A tryptophan in a loop, followed directly by a run of aspartates, was the most distinctive residue of this site, with hydrophobic patches lying to either side. The target was a bifunctional deaminase-reductase C-terminal domain-containing protein from Bacteroidota bacteria, and the binder was a 69-residue helical minibinder. All structures were computed, and every verdict on binding came from a predicted interface rather than a measurement.

Target: MKKVKLFIIASIDGYIACPWDDDMEWFAEFPNPSKNDYGYKDFFASADTVIMDELVYNGIMCLDVIWPYKDKETIVVSSFARESKENIRFTTDDAAATITQLKQQGGKDIWLMGGDVIASLFDLVDEMQLVYIPVIHGNNKPLLPEKLKPSQWLLTENKAYDNGVIRLTYERK

Starting binder: SEYPGLSDEQVARLYPIFRRQARLALKHPEEAYARMLAGEEDDDDGVSEEQIDRVIDVFMRRKAARLAQ

The binder's first helix lay along the target's Trp20 to Glu29 stretch, its second reached Phe27 and Tyr40, and its third met Leu63 and the aspartates. Each design was made from and compared with the best so far, called the reference.

## Design 1: Tyr33Phe/Phe59Leu

Tyr33Phe/Phe59Leu ranked about level with the starting binder, which remained the reference. In the second helix, Phe33 touched the same target residues as tyrosine had (Ile9, Pro19, Phe27 and Tyr40), suggesting that the hydroxyl added little. In the third, Leu59 kept the target's Leu63 but no longer reached Asp21.

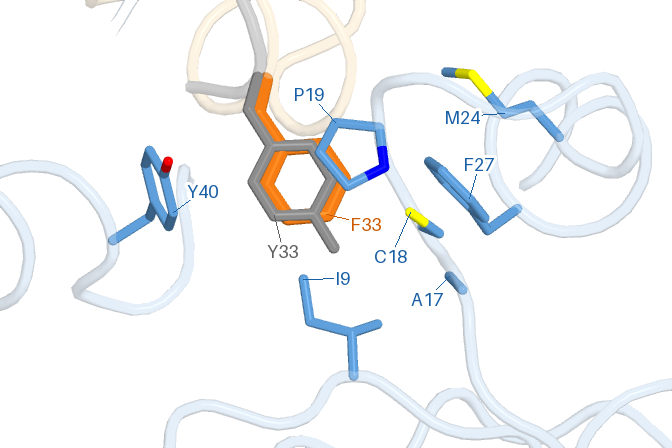
Tyr33Phe near the target's Ile9, Pro19, Phe27 and Tyr40, with the old side chain gray, the new one orange and target residues blue. These views use one predicted model apiece and draw its polar contacts as dashes; only those that persist from model to model count as bonds in the text.

## Design 2: Phe59Leu/Arg62Gln

Phe59Leu/Arg62Gln left the modelled interaction essentially unchanged and was not kept. Leu59 again lost the target's Asp21. Arg62, also in the third helix, had hydrogen-bonded to the target backbone at Trp20 and Gly59, and glutamine held only the Gly59 bond. A neutral hydrogen-bond donor apparently sufficed here.

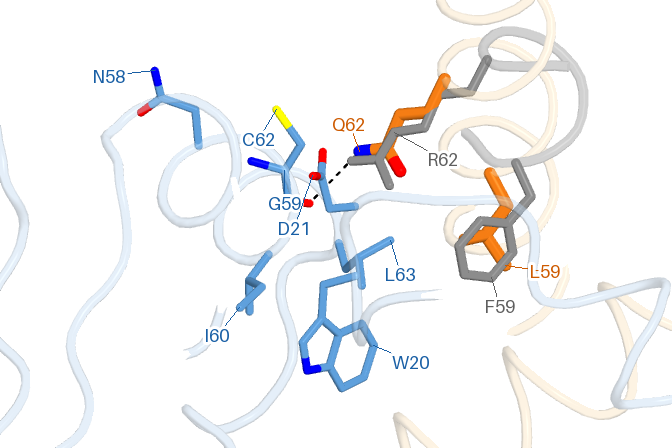
Arg62Gln and Phe59Leu beside the target's Trp20, Asp21, Gly59 and Leu63.

## Design 3: Tyr33Pro/Met36Leu

Tyr33Pro/Met36Leu was predicted to boost binding and became the reference. Pro33 gave up the target's Ile9 and Phe27, kept Pro19 and Tyr40, and gained Trp20. Where Met36 had touched only the target's Met24, Leu36 also reached Pro19, Phe27 and Ala28. A compact proline and a branched leucine may have shared this hydrophobic surface better, though neither replacement was tested alone.

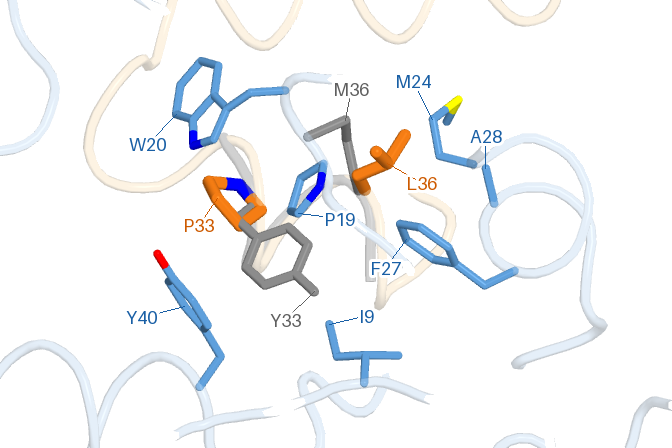
Tyr33Pro and Met36Leu among the target's Pro19, Trp20, Met24, Phe27 and Tyr40.

## Design 4: Ile17Lys/Ala38Trp

With Ile17Lys/Ala38Trp, the design scored far below the reference and was dropped. The binder could not be placed reliably, so only the old contacts offered clues. Ile17, in the first helix, had rested against the target's Met24, Glu25 and Glu29, and Ala38 against its Lys35. Lysine might have sacrificed useful nonpolar contact despite the nearby acids, or tryptophan might have been too bulky.

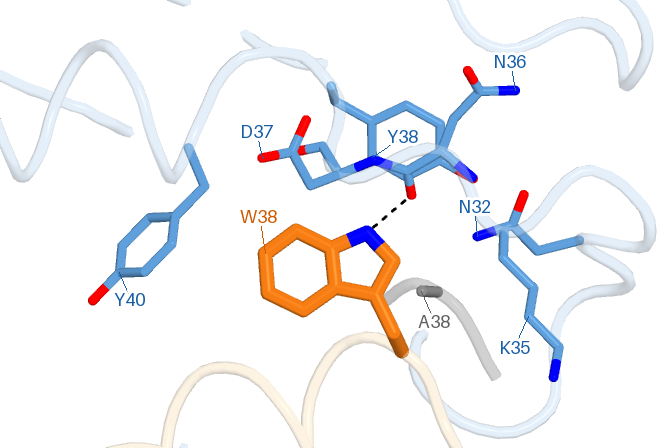
Ala38Trp beside the target's Lys35, Asn36 and Asp37.

## Design 5: Ala25Met/Pro33Tyr

Ala25Met/Pro33Tyr ranked worse, so the reference stood. Met25 touched the target's Trp20, just as alanine had. The restored Tyr33 regained the target's Ile9 and Phe27 and hydrogen-bonded to its Ala17 backbone, but left Trp20, while the binder's Leu36 lost Pro19. Tyrosine may have competed with that leucine for space, although methionine could also have been responsible.

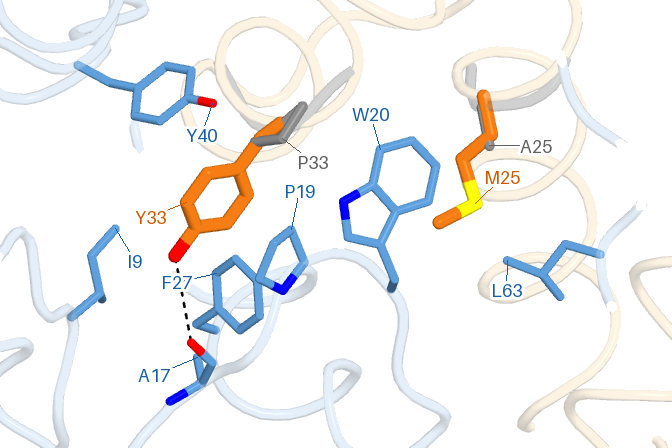
Pro33Tyr and Ala25Met with the target's Ala17, Pro19, Trp20, Phe27 and Tyr40.

## Design 6: Arg54Leu/Val58Asn

The modelled interaction got weaker with Arg54Leu/Val58Asn, and both third-helix replacements were discarded. Arg54 had only grazed the target's Asp64, and leucine found no lasting partner. Asn58 kept valine's contact with the target's Leu63 and added a hydrogen bond to the Cys62 backbone. That bond may not have repaid the cost of putting a polar amide against a leucine, or of removing a positive charge near an aspartate.

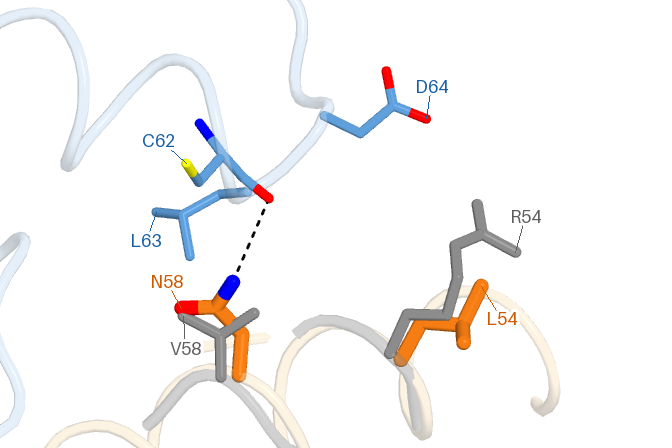
Val58Asn and Arg54Leu next to the target's Cys62, Leu63 and Asp64.

## Design 7: Leu26Gln/Glu30His

Leu26Gln/Glu30His was predicted to diminish binding sharply and was not carried forward. Leu26, in the first helix, had sat against the target's Val65, which glutamine only brushed. Glu30, in the second, had touched the target's Phe44 and Pro68 and formed a salt bridge with Lys70, while histidine merely touched Lys70. Losing hydrophobic contact and an ion pair probably outweighed any relief from repulsion by the target's Asp71.

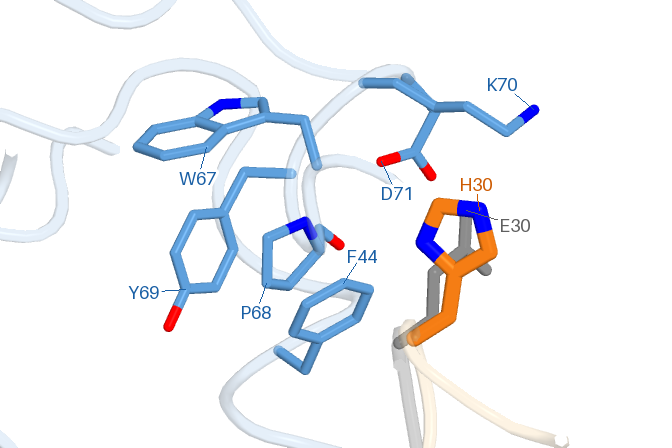
Glu30His near the target's Phe44, Pro68, Lys70 and Asp71.

## Design 8: Val58Trp/Arg62Thr

Val58Trp/Arg62Thr ranked far worse and was set aside. No trustworthy arrangement of the complex emerged. Val58 had lain against the target's Leu63, where tryptophan may not have fitted, and threonine was probably too short to reach the target backbone at Trp20 and Gly59 as Arg62 had.

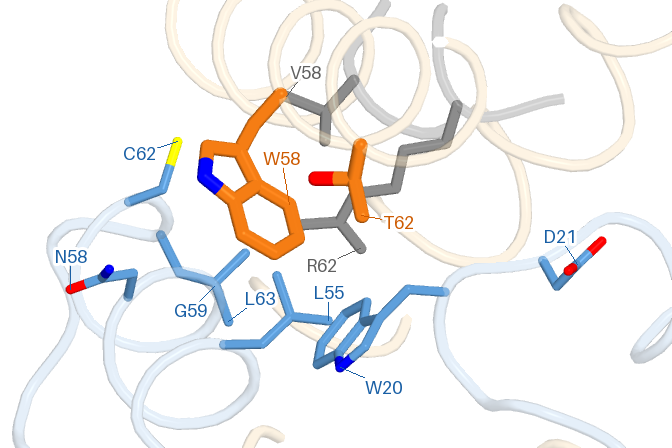
Val58Trp and Arg62Thr by the target's Trp20, Gly59, Cys62 and Leu63.

## Design 9: Pro29Val/Lys63Arg

Pro29Val/Lys63Arg was predicted to destabilize the complex greatly, leaving the reference in place. In the third helix, Arg63 preserved lysine's salt bridges with the target's Asp22, Asp23 and Glu25. At the start of the second helix, Val29 lost proline's hold on the target's Ile66 and Pro68, and the binder's Glu30 also slipped off Pro68. Proline suits the beginning of a helix, so its removal was the likelier cause, though this was not isolated.

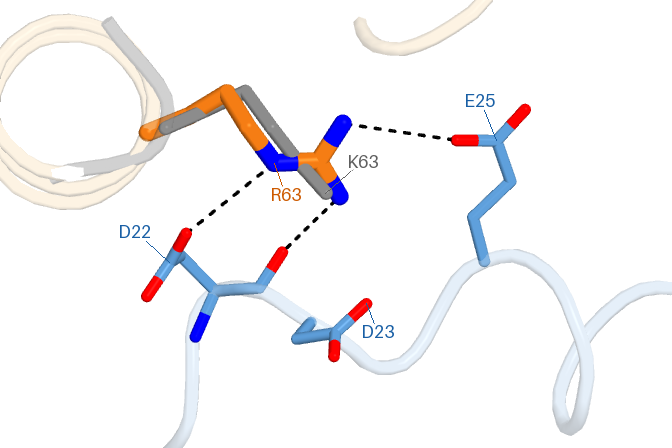
Lys63Arg facing the target's Asp22, Asp23 and Glu25.

## Design 10: Phe18Tyr/Val55Ile

Phe18Tyr/Val55Ile scored above the reference and took its place. In the first helix, Tyr18 kept phenylalanine's contacts with the target's Asp22 and Met24 and added a hydrogen bond to the Asp22 backbone, while the binder's Lys63 lost its own bond there. Ile55, like valine, met the target's Leu63. The new hydroxyl, fuller coverage of that leucine, or both could have explained the gain.

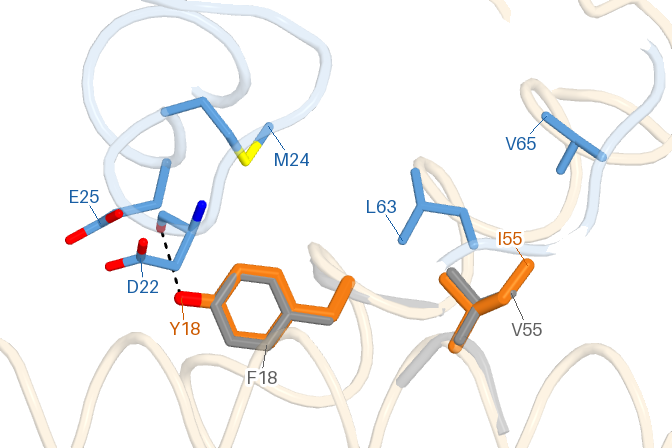
Phe18Tyr and Val55Ile with the target's Asp22, Met24, Leu63 and Val65.

## Design 11: Gln10Glu/Asp45Glu

Gln10Glu/Asp45Glu made no appreciable difference to predicted binding and was not adopted. Neither position 10, in the first helix, nor position 45, in a binder loop, had a persistent target contact before or after, which probably explained the tolerance.

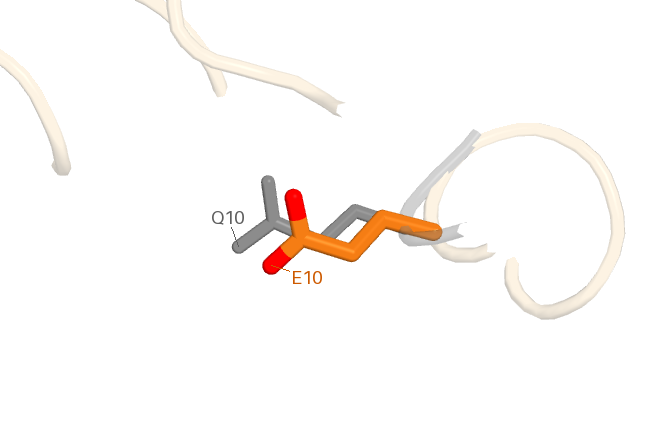
Gln10Glu, with no target residue near enough to be drawn.

## Design 12: Pro33Met/Arg62Tyr

For Pro33Met/Arg62Tyr, the modelled interaction got much weaker, and the reference was retained. Met33 kept the target's Pro19 and Tyr40 but lost Trp20. Tyr62 only touched the target's Asp22, forfeiting arginine's backbone hydrogen bonds and the salt bridge it made with Asp21 in this reference. Since glutamine had been tolerated, lost hydrogen bonding or the rigid ring seemed a likelier problem than lost charge, and methionine may have contributed.

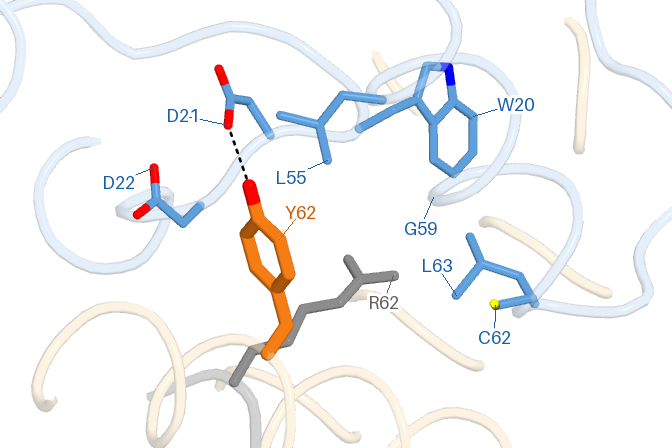
Arg62Tyr beside the target's Trp20, Asp21, Asp22 and Gly59.

## Design 13: Leu14Ile/Ile55Ala

Leu14Ile/Ile55Ala scored below the reference and went no further. In the first helix, Ile14 still touched the target's Glu25, but in the third, Ala55 scarcely reached its Leu63. This suggested that position 55 needed some hydrophobic bulk, although a subtler effect of Ile14 could not be excluded.

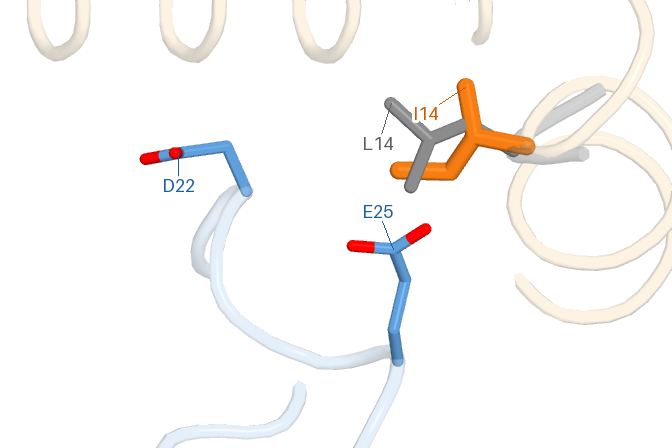
Leu14Ile near the target's Asp22 and Glu25.

## Design 14: Ala25Gly/Leu37Ile

Ala25Gly/Leu37Ile was predicted to diminish binding, so neither replacement was kept. Without alanine's methyl group, Gly25 made only glancing contact with the target's Trp20. Ile37 retained leucine's contacts with the target's Ile9, Phe27 and Tyr38 and its backbone hydrogen bond to Asn32, and added Asp37 and Tyr40. Glycine may have loosened the first helix, or isoleucine may have shifted the second, since the binder's Leu36 lost the target's Met24.

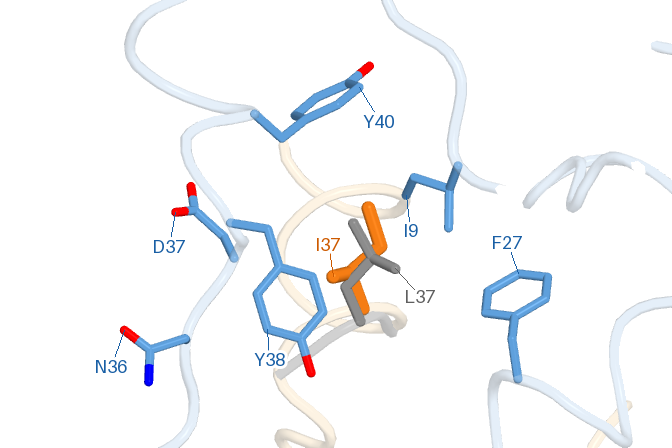
Leu37Ile among the target's Ile9, Phe27, Asp37, Tyr38 and Tyr40.

## Design 15: Ala38Glu/Arg62Glu

Ala38Glu/Arg62Glu ranked far worse and was rejected. Its position on the target was too uncertain for new contacts to be read. Glu62 replaced a hydrogen-bond donor with a negative charge that the target's Asp21 and Asp22 would be expected to repel. Glu38 might have paired with the target's Lys35, but its Asp37 was also close.

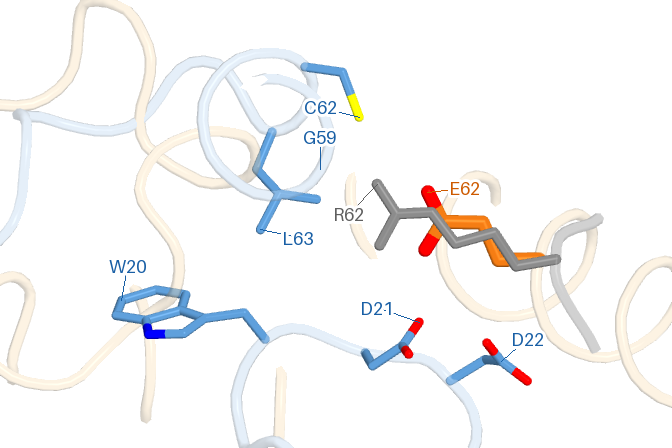
Arg62Glu, laid onto the earlier design's pose, near the target's Trp20, Asp21 and Asp22.

The best overall was design 10, carrying Phe18Tyr/Tyr33Pro/Met36Leu/Val55Ile. It ranked far better than the starting binder, and its interface was predicted with confidence.

Final binder: SEYPGLSDEQVARLYPIYRRQARLALKHPEEAPARLLAGEEDDDDGVSEEQIDRIIDVFMRRKAARLAQ

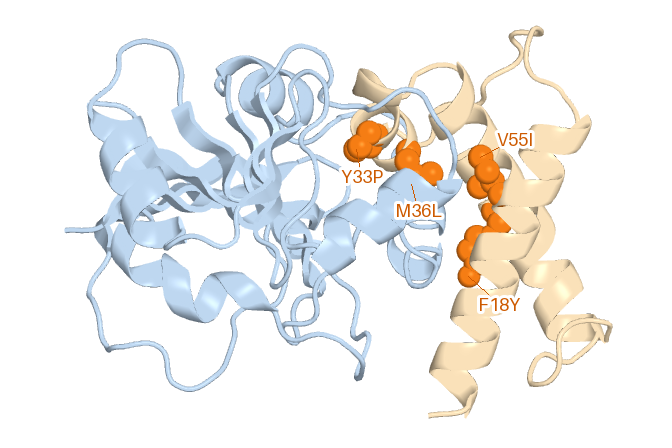
The whole final complex, with the target pale blue, the binder pale orange and side chains that differ from the start as orange spheres.

Because replacements came in pairs, the preferences at individual positions remained inferences. The predictions favored a compact hydrophobic face on the binder's second helix, with Pro33, Leu36 and Leu37 covering the target's Pro19, Trp20, Met24, Phe27 and Tyr40. They also favored Ala25 against the target's Trp20, and nonpolar side chains at binder positions 17, 26, 29, 55 and 58, the last two against the target's Leu63.

For the target's acidic loop, the predictions favored hydrogen-bond donors and positive charge: tyrosine at binder position 18, a long donor at 62 (arginine, with glutamine tolerated), and Lys63 alongside the unvaried Arg66. The binder's Glu30 complemented the target's Lys70. Designs that ranked worse cautioned against tryptophan at 38 or 58, polar residues at the hydrophobic contacts, shrinking 25 or 55, removing the proline at 29 or 33, and putting a short, aromatic or acidic side chain at 62.